The target was a PTS EIIB type-3 domain-containing protein from Clostridia, and the sequence used may represent only one domain of it. The binding site was a patch of helices and neighboring loops that mixed nonpolar side chains with polar and positively charged ones. All structures and binding effects described here were computed, not measured, and may be mistaken.

Target sequence: MKKIVLLCNGGLSTGILVKKMKASADATSYDCEISAAPVADAEVVGAEADIILLGPQVRFQMEVVKKQVSCPVVSIDPMAYGTMNGEKVLNQARKEMGD

Starting binder sequence: DEVIRRIENALKDRSRDAWTIDVPEVDEDLIRRVREFLERNYSNVRRLSRKEIEELSKSGDVKGVLEFTKDGRKAFAFFRKNEEIRKIFLVILN

The predicted pose of the binder on its target:
């Protein structure tokens, strides 16, 4: 079971995206946990994460986040984020994890 | 126009490439006003077709997308609305 964590600066858009990613995972029987947290929580939530996905609005903090975690850190495709395409974001995460 | 001012300020900020702007309403008037602003200040402004939006997302939350060019970089304004959100997501691609 893979643990996927989205880091953001807060807001309802990330929660909607997580919900859509969960729907895509369920539809394809992909065994994972998907959650969101503020970027300030990166060290704590990253300790158990298999991948960190950065919201586009916080991608400027990527190098700071990478120093705080040991898992891969990637920025969410801005087109997928802008359209709330949970399937594409989940597929991006799976590709980065080698799944 | 407070929304246009916020978009203008965001696009002048060279330290970032993406912004979310909360708006009081997402409707055709907002999209038209933003399009007119972009046409005055940037190049290659166009609104994506319904088919193009459907190729990007099936959700229906995206009420419109404007494409434009800023300093040679492709950029987008996504107009998003559902029961929980009324937002513009503004992004400049590499």
């Amino acid at each position: 079971m893979k643990k996927i964590v989205l880091l953001c600066n807060g807001g309802l858009s990330t929660g909607i995206l997580v919900k859509k990613m969960k729907a895509s995972a369920d539809a394809t029987s992909y065994d994972c946990e998907i959650s969101a947290a503020p970027v300030a929580d990166a060290e704590v939530v990253g300790a158990e994460a298999d991948i960190i996905l950065l919201g586009p609005q916080v991608r400027f903090q990527m190098e700071v986040v990478k120093k705080q975690v040991s898992c891969p850190v990637v920025s969410i495709d801005p087109m997928a984020y802008g359209t709330m395409n949970g399937e594409k974001v989940l597929n991006q995460a799976r590709k980065e994890m080698g799944d | 126009d407070e929304v246009i001012r916020r978009i203008e300020n965001a696009l002048k900020d060279r330290s970032r490439d993406a912004w979310t702007i909360d708006v009081p309403e997402v409707d055709e008037d907002l999209i038209r006003r933003v399009r007119e602003f972009l046409e005055r200040n940037y190049s290659n402004v166009r609104r994506l077709s319904r088919k193009e939006i459907e190729e990007l997302s099936k959700s229906g939350d995206v009420k419109g997308v404007l494409e434009f060019t800023k300093d040679g970089r492709k950029a987008f304004a996504f107009f998003r609305k559902n029961e929980e959100i009324r937002k513009i997501f503004l992004v400049i691609l590499n």

On the target, the helices contributed Leu12, Ser13, Ile16, Lys19, Lys20, Pro78, Met79, Tyr81, Gly82 and Thr83, while the loops supplied Pro56, Gln57, Arg59, Phe60, Met84 and Asn85. The 94-residue minibinder met this surface mainly with its first, third and fourth strands, along with the end of its third helix and the loop that followed. A script chose the substitutions, and each mutant was compared with the baseline, meaning the best design up to that point.

The first mutant changed the binder's lysine 87 to tyrosine. The lysine, on the fourth strand, only grazed the target's Ser13. Binding to the target under this substitution was predicted to be preserved. The tyrosine rested against Ser13, but elsewhere the binder lost the salt bridge from Asp61 to the target's Lys20, the backbone hydrogen bond from Leu56 to the target's Asn85, and the packing of Val62 on the target's Thr83. Gains and losses may have canceled, and the starting design remained the baseline.

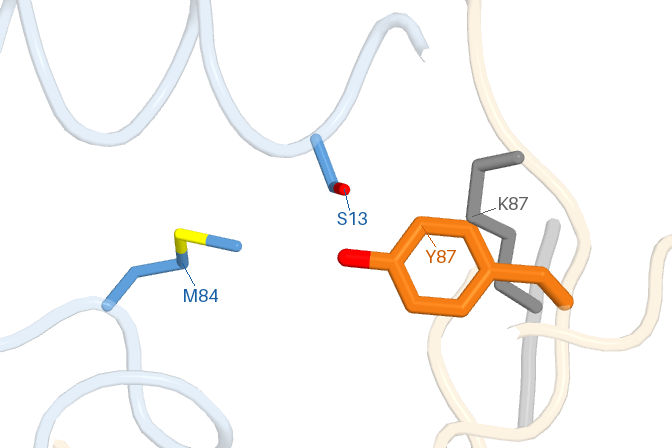
Lysine 87 to tyrosine beside target Ser13 and Met84, with the old side chain in gray, the new one in orange and target residues in blue. In every panel, a dashed line is a polar contact in that particular model; the discussion ignores those that don't recur across predictions.

Next came phenylalanine 78 to tyrosine, on the binder's third strand, where the ring lay across the target's Met79, Gly82 and Thr83. Predicted affinity following the change turned out lower. The tyrosine touched the same residues, so the contacts alone did not explain the decline. One possibility is that its hydroxyl was partly shielded from water without finding a hydrogen-bond partner. Phenylalanine was kept.

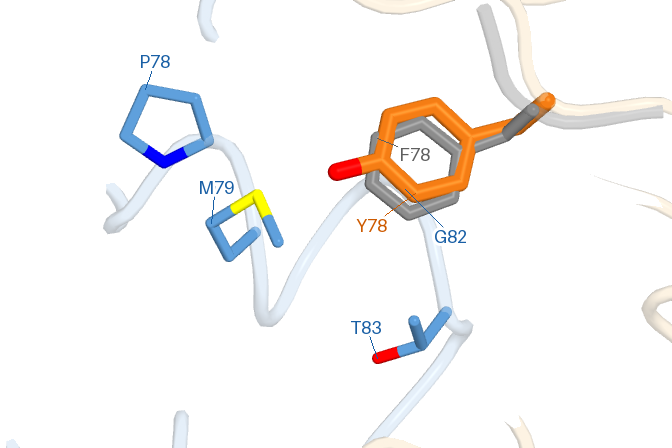
Phenylalanine 78 to tyrosine, with target Pro78, Met79, Gly82 and Thr83.

Leucine 48 to tyrosine altered a binder loop residue that had no consistent contact with the target. The computed result was essentially unaltered binding. The tyrosine formed no lasting contact either, probably because the position lay too far from the target for a larger side chain to matter. The substitution was not carried forward.

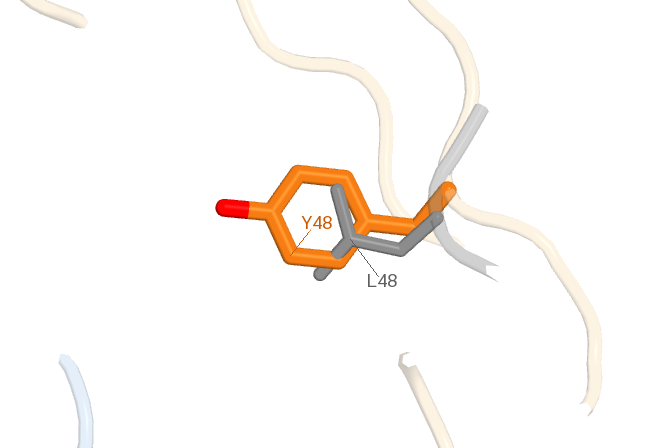
Leucine 48 to tyrosine, with no target residue near enough to be drawn.

The following mutant took phenylalanine 89 to lysine. This fourth-strand ring sat against the target's Pro56, Tyr81 and Gly82. Binding under the substitution was predicted to be severely impaired. The binder could no longer be placed on the target with confidence, so no new contacts could be assigned. Lysine's charged tip is costly to remove from water, and it probably suited this largely nonpolar spot poorly. The baseline stood.

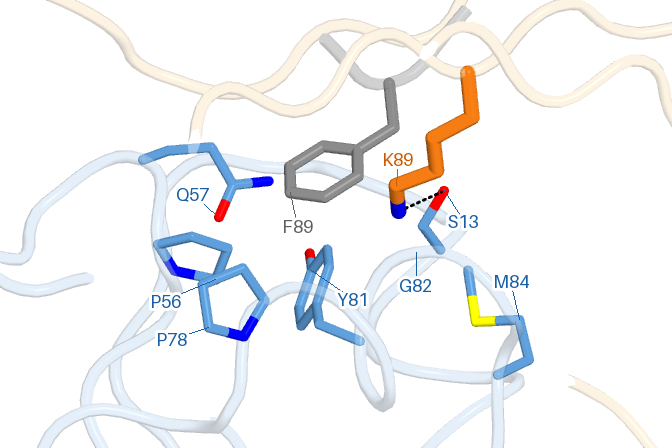
Phenylalanine 89 to lysine, with target residues including Pro56, Gln57, Tyr81 and Gly82.

Leucine 93 to methionine involved a loop residue near the binder's C-terminus that leaned on the target's Pro78. Modelled affinity afterward was about the same. Methionine kept that contact and also reached the target's Met79. Either nonpolar side chain apparently served here, and an extra contact did not by itself make a better design. Leucine stayed.

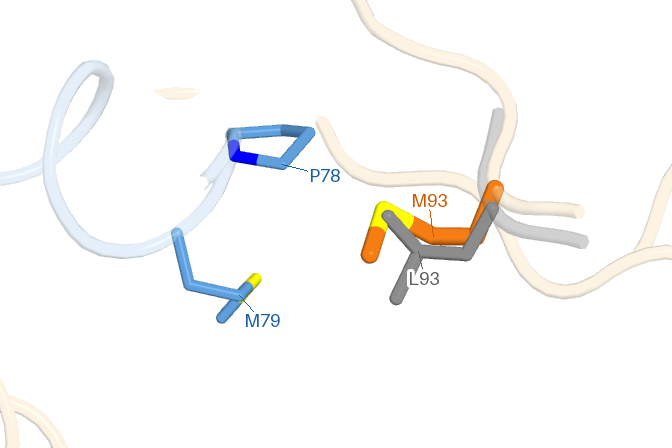
Leucine 93 to methionine, with target Pro78 and Met79.

Another mutant changed arginine 80 to histidine on the binder's third strand. The arginine hydrogen-bonded to the target's Ser13 and lay against its Met84. The computation gave tighter binding to the target. Histidine gave up Ser13 but kept Met84, and it both packed on the target's Gly82 and hydrogen-bonded to that residue's backbone. Elsewhere, the binder's Asp61, Lys87 and Leu93 gained contact with the target's Met84, Ser13 and Met79, respectively, while its Leu56 lost Met79.

Glycine has no side chain to cover its backbone, so a compact ring with a hydrogen-bond donor can approach closely. That fit, together with having less flexibility to lose than arginine, may explain the gain. The His80 mutant became the baseline.

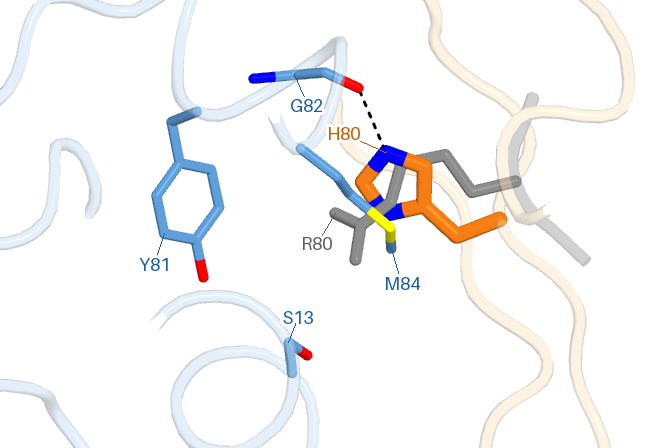
Arginine 80 to histidine, with target Ser13, Tyr81, Gly82 and Met84.

On this background came phenylalanine 89 to leucine. The ring now touched the target's Gln57 as well as Pro56, Tyr81 and Gly82. Binding under the substitution was predicted to be improved. Leucine contacted only Gln57 and Tyr81, and the surrounding interface shifted. The binder's Thr20 traded its hydrogen bond to Gln57 for packing, Leu56 regained the target's Met79 and Ile85 reached its Ser13, while His80 stopped packing on Gly82 and Lys87 left Ser13.

Taken with the lysine result, this suggested that the position needed a nonpolar side chain but not an aromatic one. The smaller leucine may have let the surfaces settle together more comfortably. Leu89 joined His80 in the baseline.

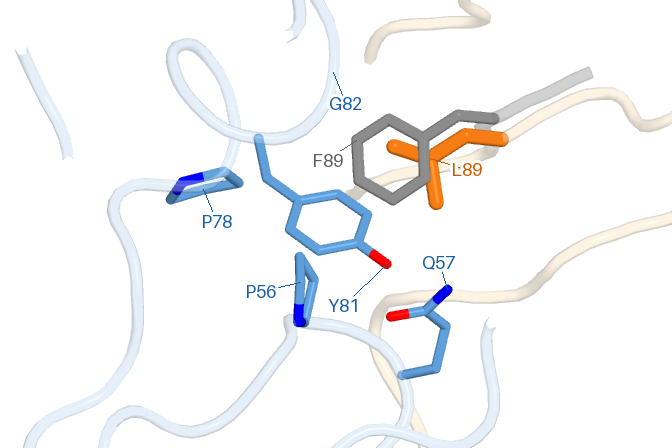
Phenylalanine 89 to leucine, with target Pro56, Gln57, Pro78, Tyr81 and Gly82.

Phenylalanine 76 to isoleucine replaced a third-strand ring of the binder that rested on the target's Met79. Expected affinity following the change turned out lower. Isoleucine still touched Met79, and among several shifts the binder's Thr20 and Leu56 formed hydrogen bonds to the target's Gln57 and Thr83, respectively, without making up the difference. Methionine's sulfur interacts favorably with aromatic rings, and a short, branched side chain probably covered it less well. Phe76 was retained.

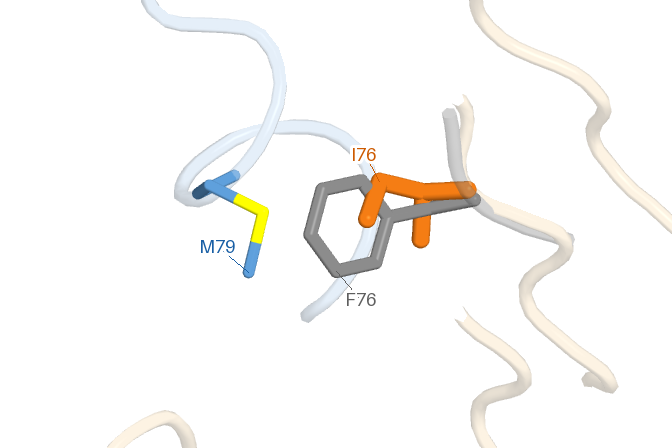
Phenylalanine 76 to isoleucine, with target Met79.

Histidine 80 to valine was tested next. In the baseline, the histidine hydrogen-bonded to the backbone of the target's Gly82 and packed on its Met84. The calculation showed much weaker binding. Valine kept the Met84 contact, but its side chain cannot form hydrogen bonds and the link to Gly82 disappeared. Hydrogen bonds gained by the binder's Thr20 and Leu56 did not compensate. Nonpolar contact alone seemed insufficient at this position, and the mutant was set aside.

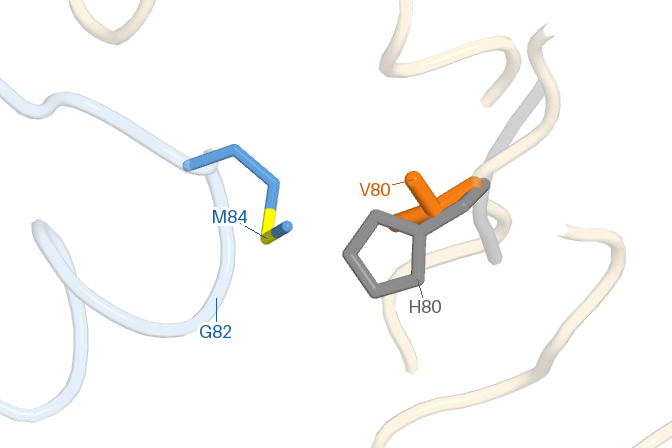
Histidine 80 to valine, with target Gly82 and Met84.

Histidine 80 to arginine then replaced the same partner of the target's Gly82 and Met84 with the original residue, now alongside the binder's Leu89. Modelled binding to the target was impaired. Arginine again bonded to Ser13 and lay on Met84, and the binder's Ile92 gained a backbone hydrogen bond to the target's Arg59. The order of histidine, then arginine, then valine suggested that a hydrogen bond from this position helped, and that the Gly82 backbone was the better partner. His80 remained.

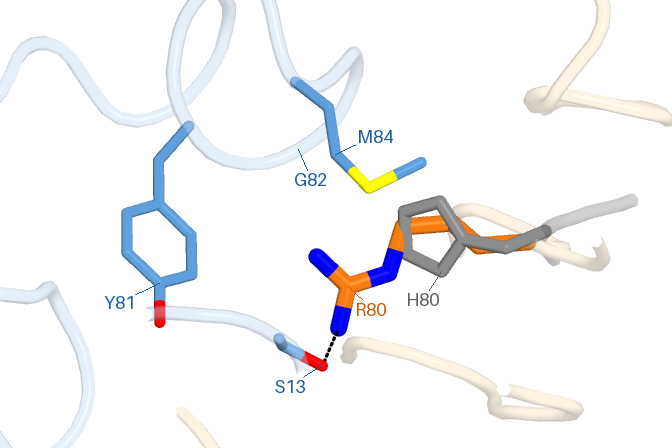
Histidine 80 to arginine, with target Ser13, Tyr81, Gly82 and Met84.

Phenylalanine 76 to lysine returned to the binder ring covering the target's Met79. Predicted affinity following this substitution was far lower. Lysine still lay against Met79, and no other contact changed. Its thin, charged side chain was probably a poor cover for a nonpolar residue. Isoleucine had lacked only the ring, whereas lysine also brought a charge, which could account for the larger loss. The baseline was unchanged.

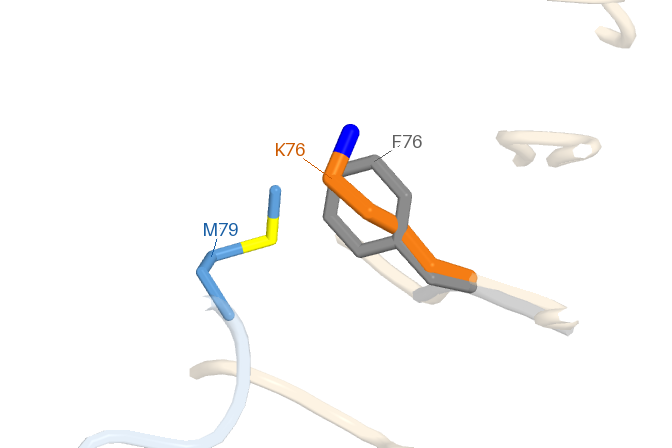
Phenylalanine 76 to lysine, with target Met79.

The next mutant changed lysine 87 to asparagine. At this stage the binder's lysine did little more than brush the target's Gly10. Computed binding to the target was tighter. Asparagine hydrogen-bonded to the target's Ser13, the binder's Thr20 recovered its hydrogen bond to Gln57, and His80 packed on Gly82 again. The binder's Leu56 and Ile85 lost touch with Met79 and Ser13, respectively.

A short amide is a natural partner for a serine hydroxyl, and it likely supplied a bond that neither lysine nor tyrosine had made, although tyrosine was tried on an earlier background. Asn87 was added to the baseline.

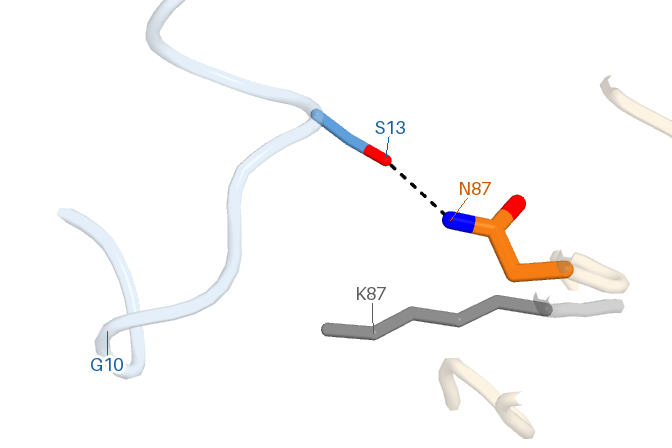
Lysine 87 to asparagine, with target Gly10 and Ser13.

Phenylalanine 78 to methionine altered the binder ring that spanned the target's Met79, Gly82 and Thr83. Binding under the substitution was predicted to be greatly impaired. Methionine reached Met79 and Gly82 but not Thr83. The binder's Leu89 also lost the target's Gln57, while Leu56 gained a backbone hydrogen bond to Thr83. Glycine leaves a flat patch on a helix, which a rigid ring probably covered better than a flexible chain could. Phe78 stayed.

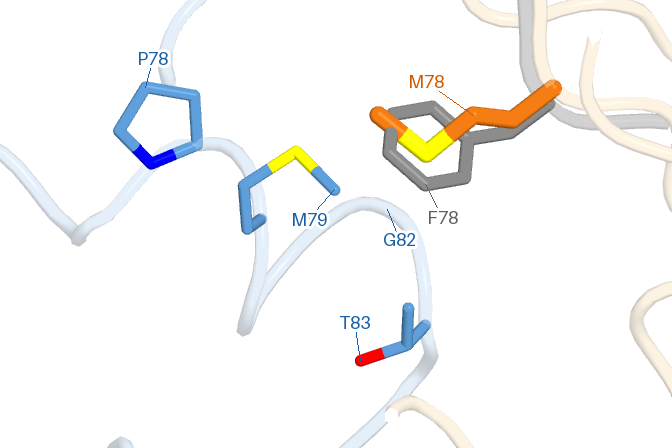
Phenylalanine 78 to methionine, with target Pro78, Met79, Gly82 and Thr83.

Phenylalanine 78 to tyrosine was then repeated on the current baseline, where the ring still lay on the target's Met79, Gly82 and Thr83. Modelled affinity again turned out lower. Tyrosine preserved those contacts, and the binder's Leu56 regained Met79. A loss on both backgrounds, milder than with methionine, suggested that the site favored a ring but disliked the hydroxyl. The mutant was dropped.

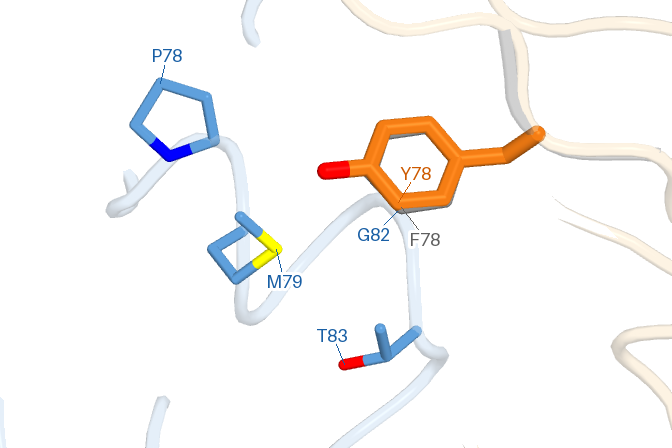
Phenylalanine 78 to tyrosine on the later baseline, with target Pro78, Met79, Gly82 and Thr83.

Aspartate 61 to tyrosine changed a binder loop residue that formed a salt bridge with the target's Lys20. The prediction was weaker binding. Tyrosine packed against the target's Ile16 and Lys20, but the salt bridge was gone, as was the hydrogen bond from the binder's Ser59 to Lys20. The new packing apparently did not repay the loss of polar partners for that positive charge, and Asp61 was kept.

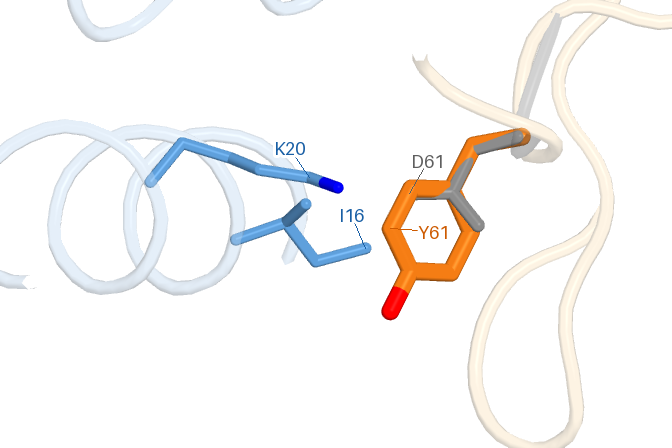
Aspartate 61 to tyrosine, with target Ile16 and Lys20.

Arginine 16 to serine shortened a binder loop residue that lay against the target's Phe60. Binding under this substitution was expected to be impaired. Serine made only glancing contact with the target's Gln57 and Phe60, although the binder's Ala18 picked up Gln57. Arginine's long chain and flat, charged end can lie along an aromatic ring, and serine was probably too short to do the same. Arg16 was retained.

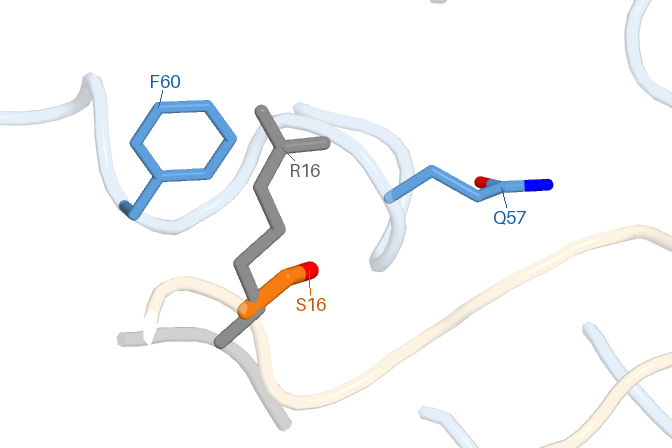
Arginine 16 to serine, with target Gln57 and Phe60.

The best design overall thus carried arginine 80 to histidine, phenylalanine 89 to leucine and lysine 87 to asparagine. It was predicted to bind far better than the starting design, with a confidently modelled interface. That interface also included salt bridges from the binder's Asp17 and Glu84 to the target's Arg59 and Lys19, respectively, though neither position was tested.

Final binder sequence: DEVIRRIENALKDRSRDAWTIDVPEVDEDLIRRVREFLERNYSNVRRLSRKEIEELSKSGDVKGVLEFTKDGRKAFAFFHKNEEIRNILLVILN

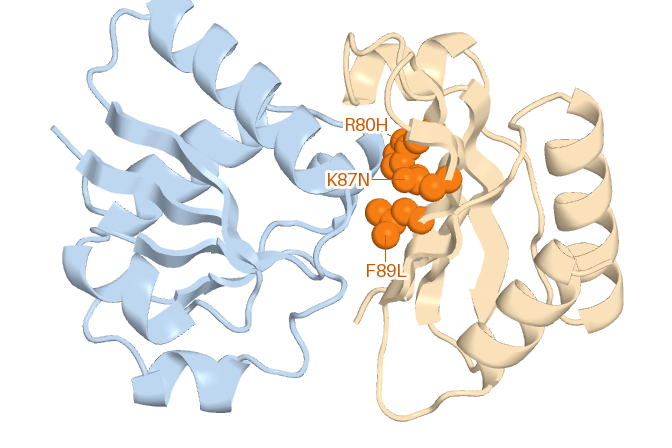
The whole final complex, with the target in pale blue, the binder in pale orange and the side chains that differ from the start as orange spheres.

For this target, the predictions favored nonpolar cover of the helical stretch from Pro78 to Thr83, supported by well-placed polar bonds. Phenylalanine was preferred at binder positions 76 and 78, over the target's Met79, Gly82 and Thr83, and leucine at position 89, against its Gln57 and Tyr81. Histidine at binder position 80 suited the Gly82 backbone, asparagine at 87 suited Ser13, aspartate at 61 matched Lys20, and arginine at 16 covered Phe60. Positions 48 and 93 tolerated the substitutions tried.

The predictions weighed most heavily against lysine at binder positions 76 and 89, methionine at 78 and valine at 80. They also disfavored isoleucine at 76, tyrosine at 61 or 78, arginine at 80 and serine at 16. Throughout, matching each side chain's shape and polarity to its patch of the target appeared to count for more than adding contacts.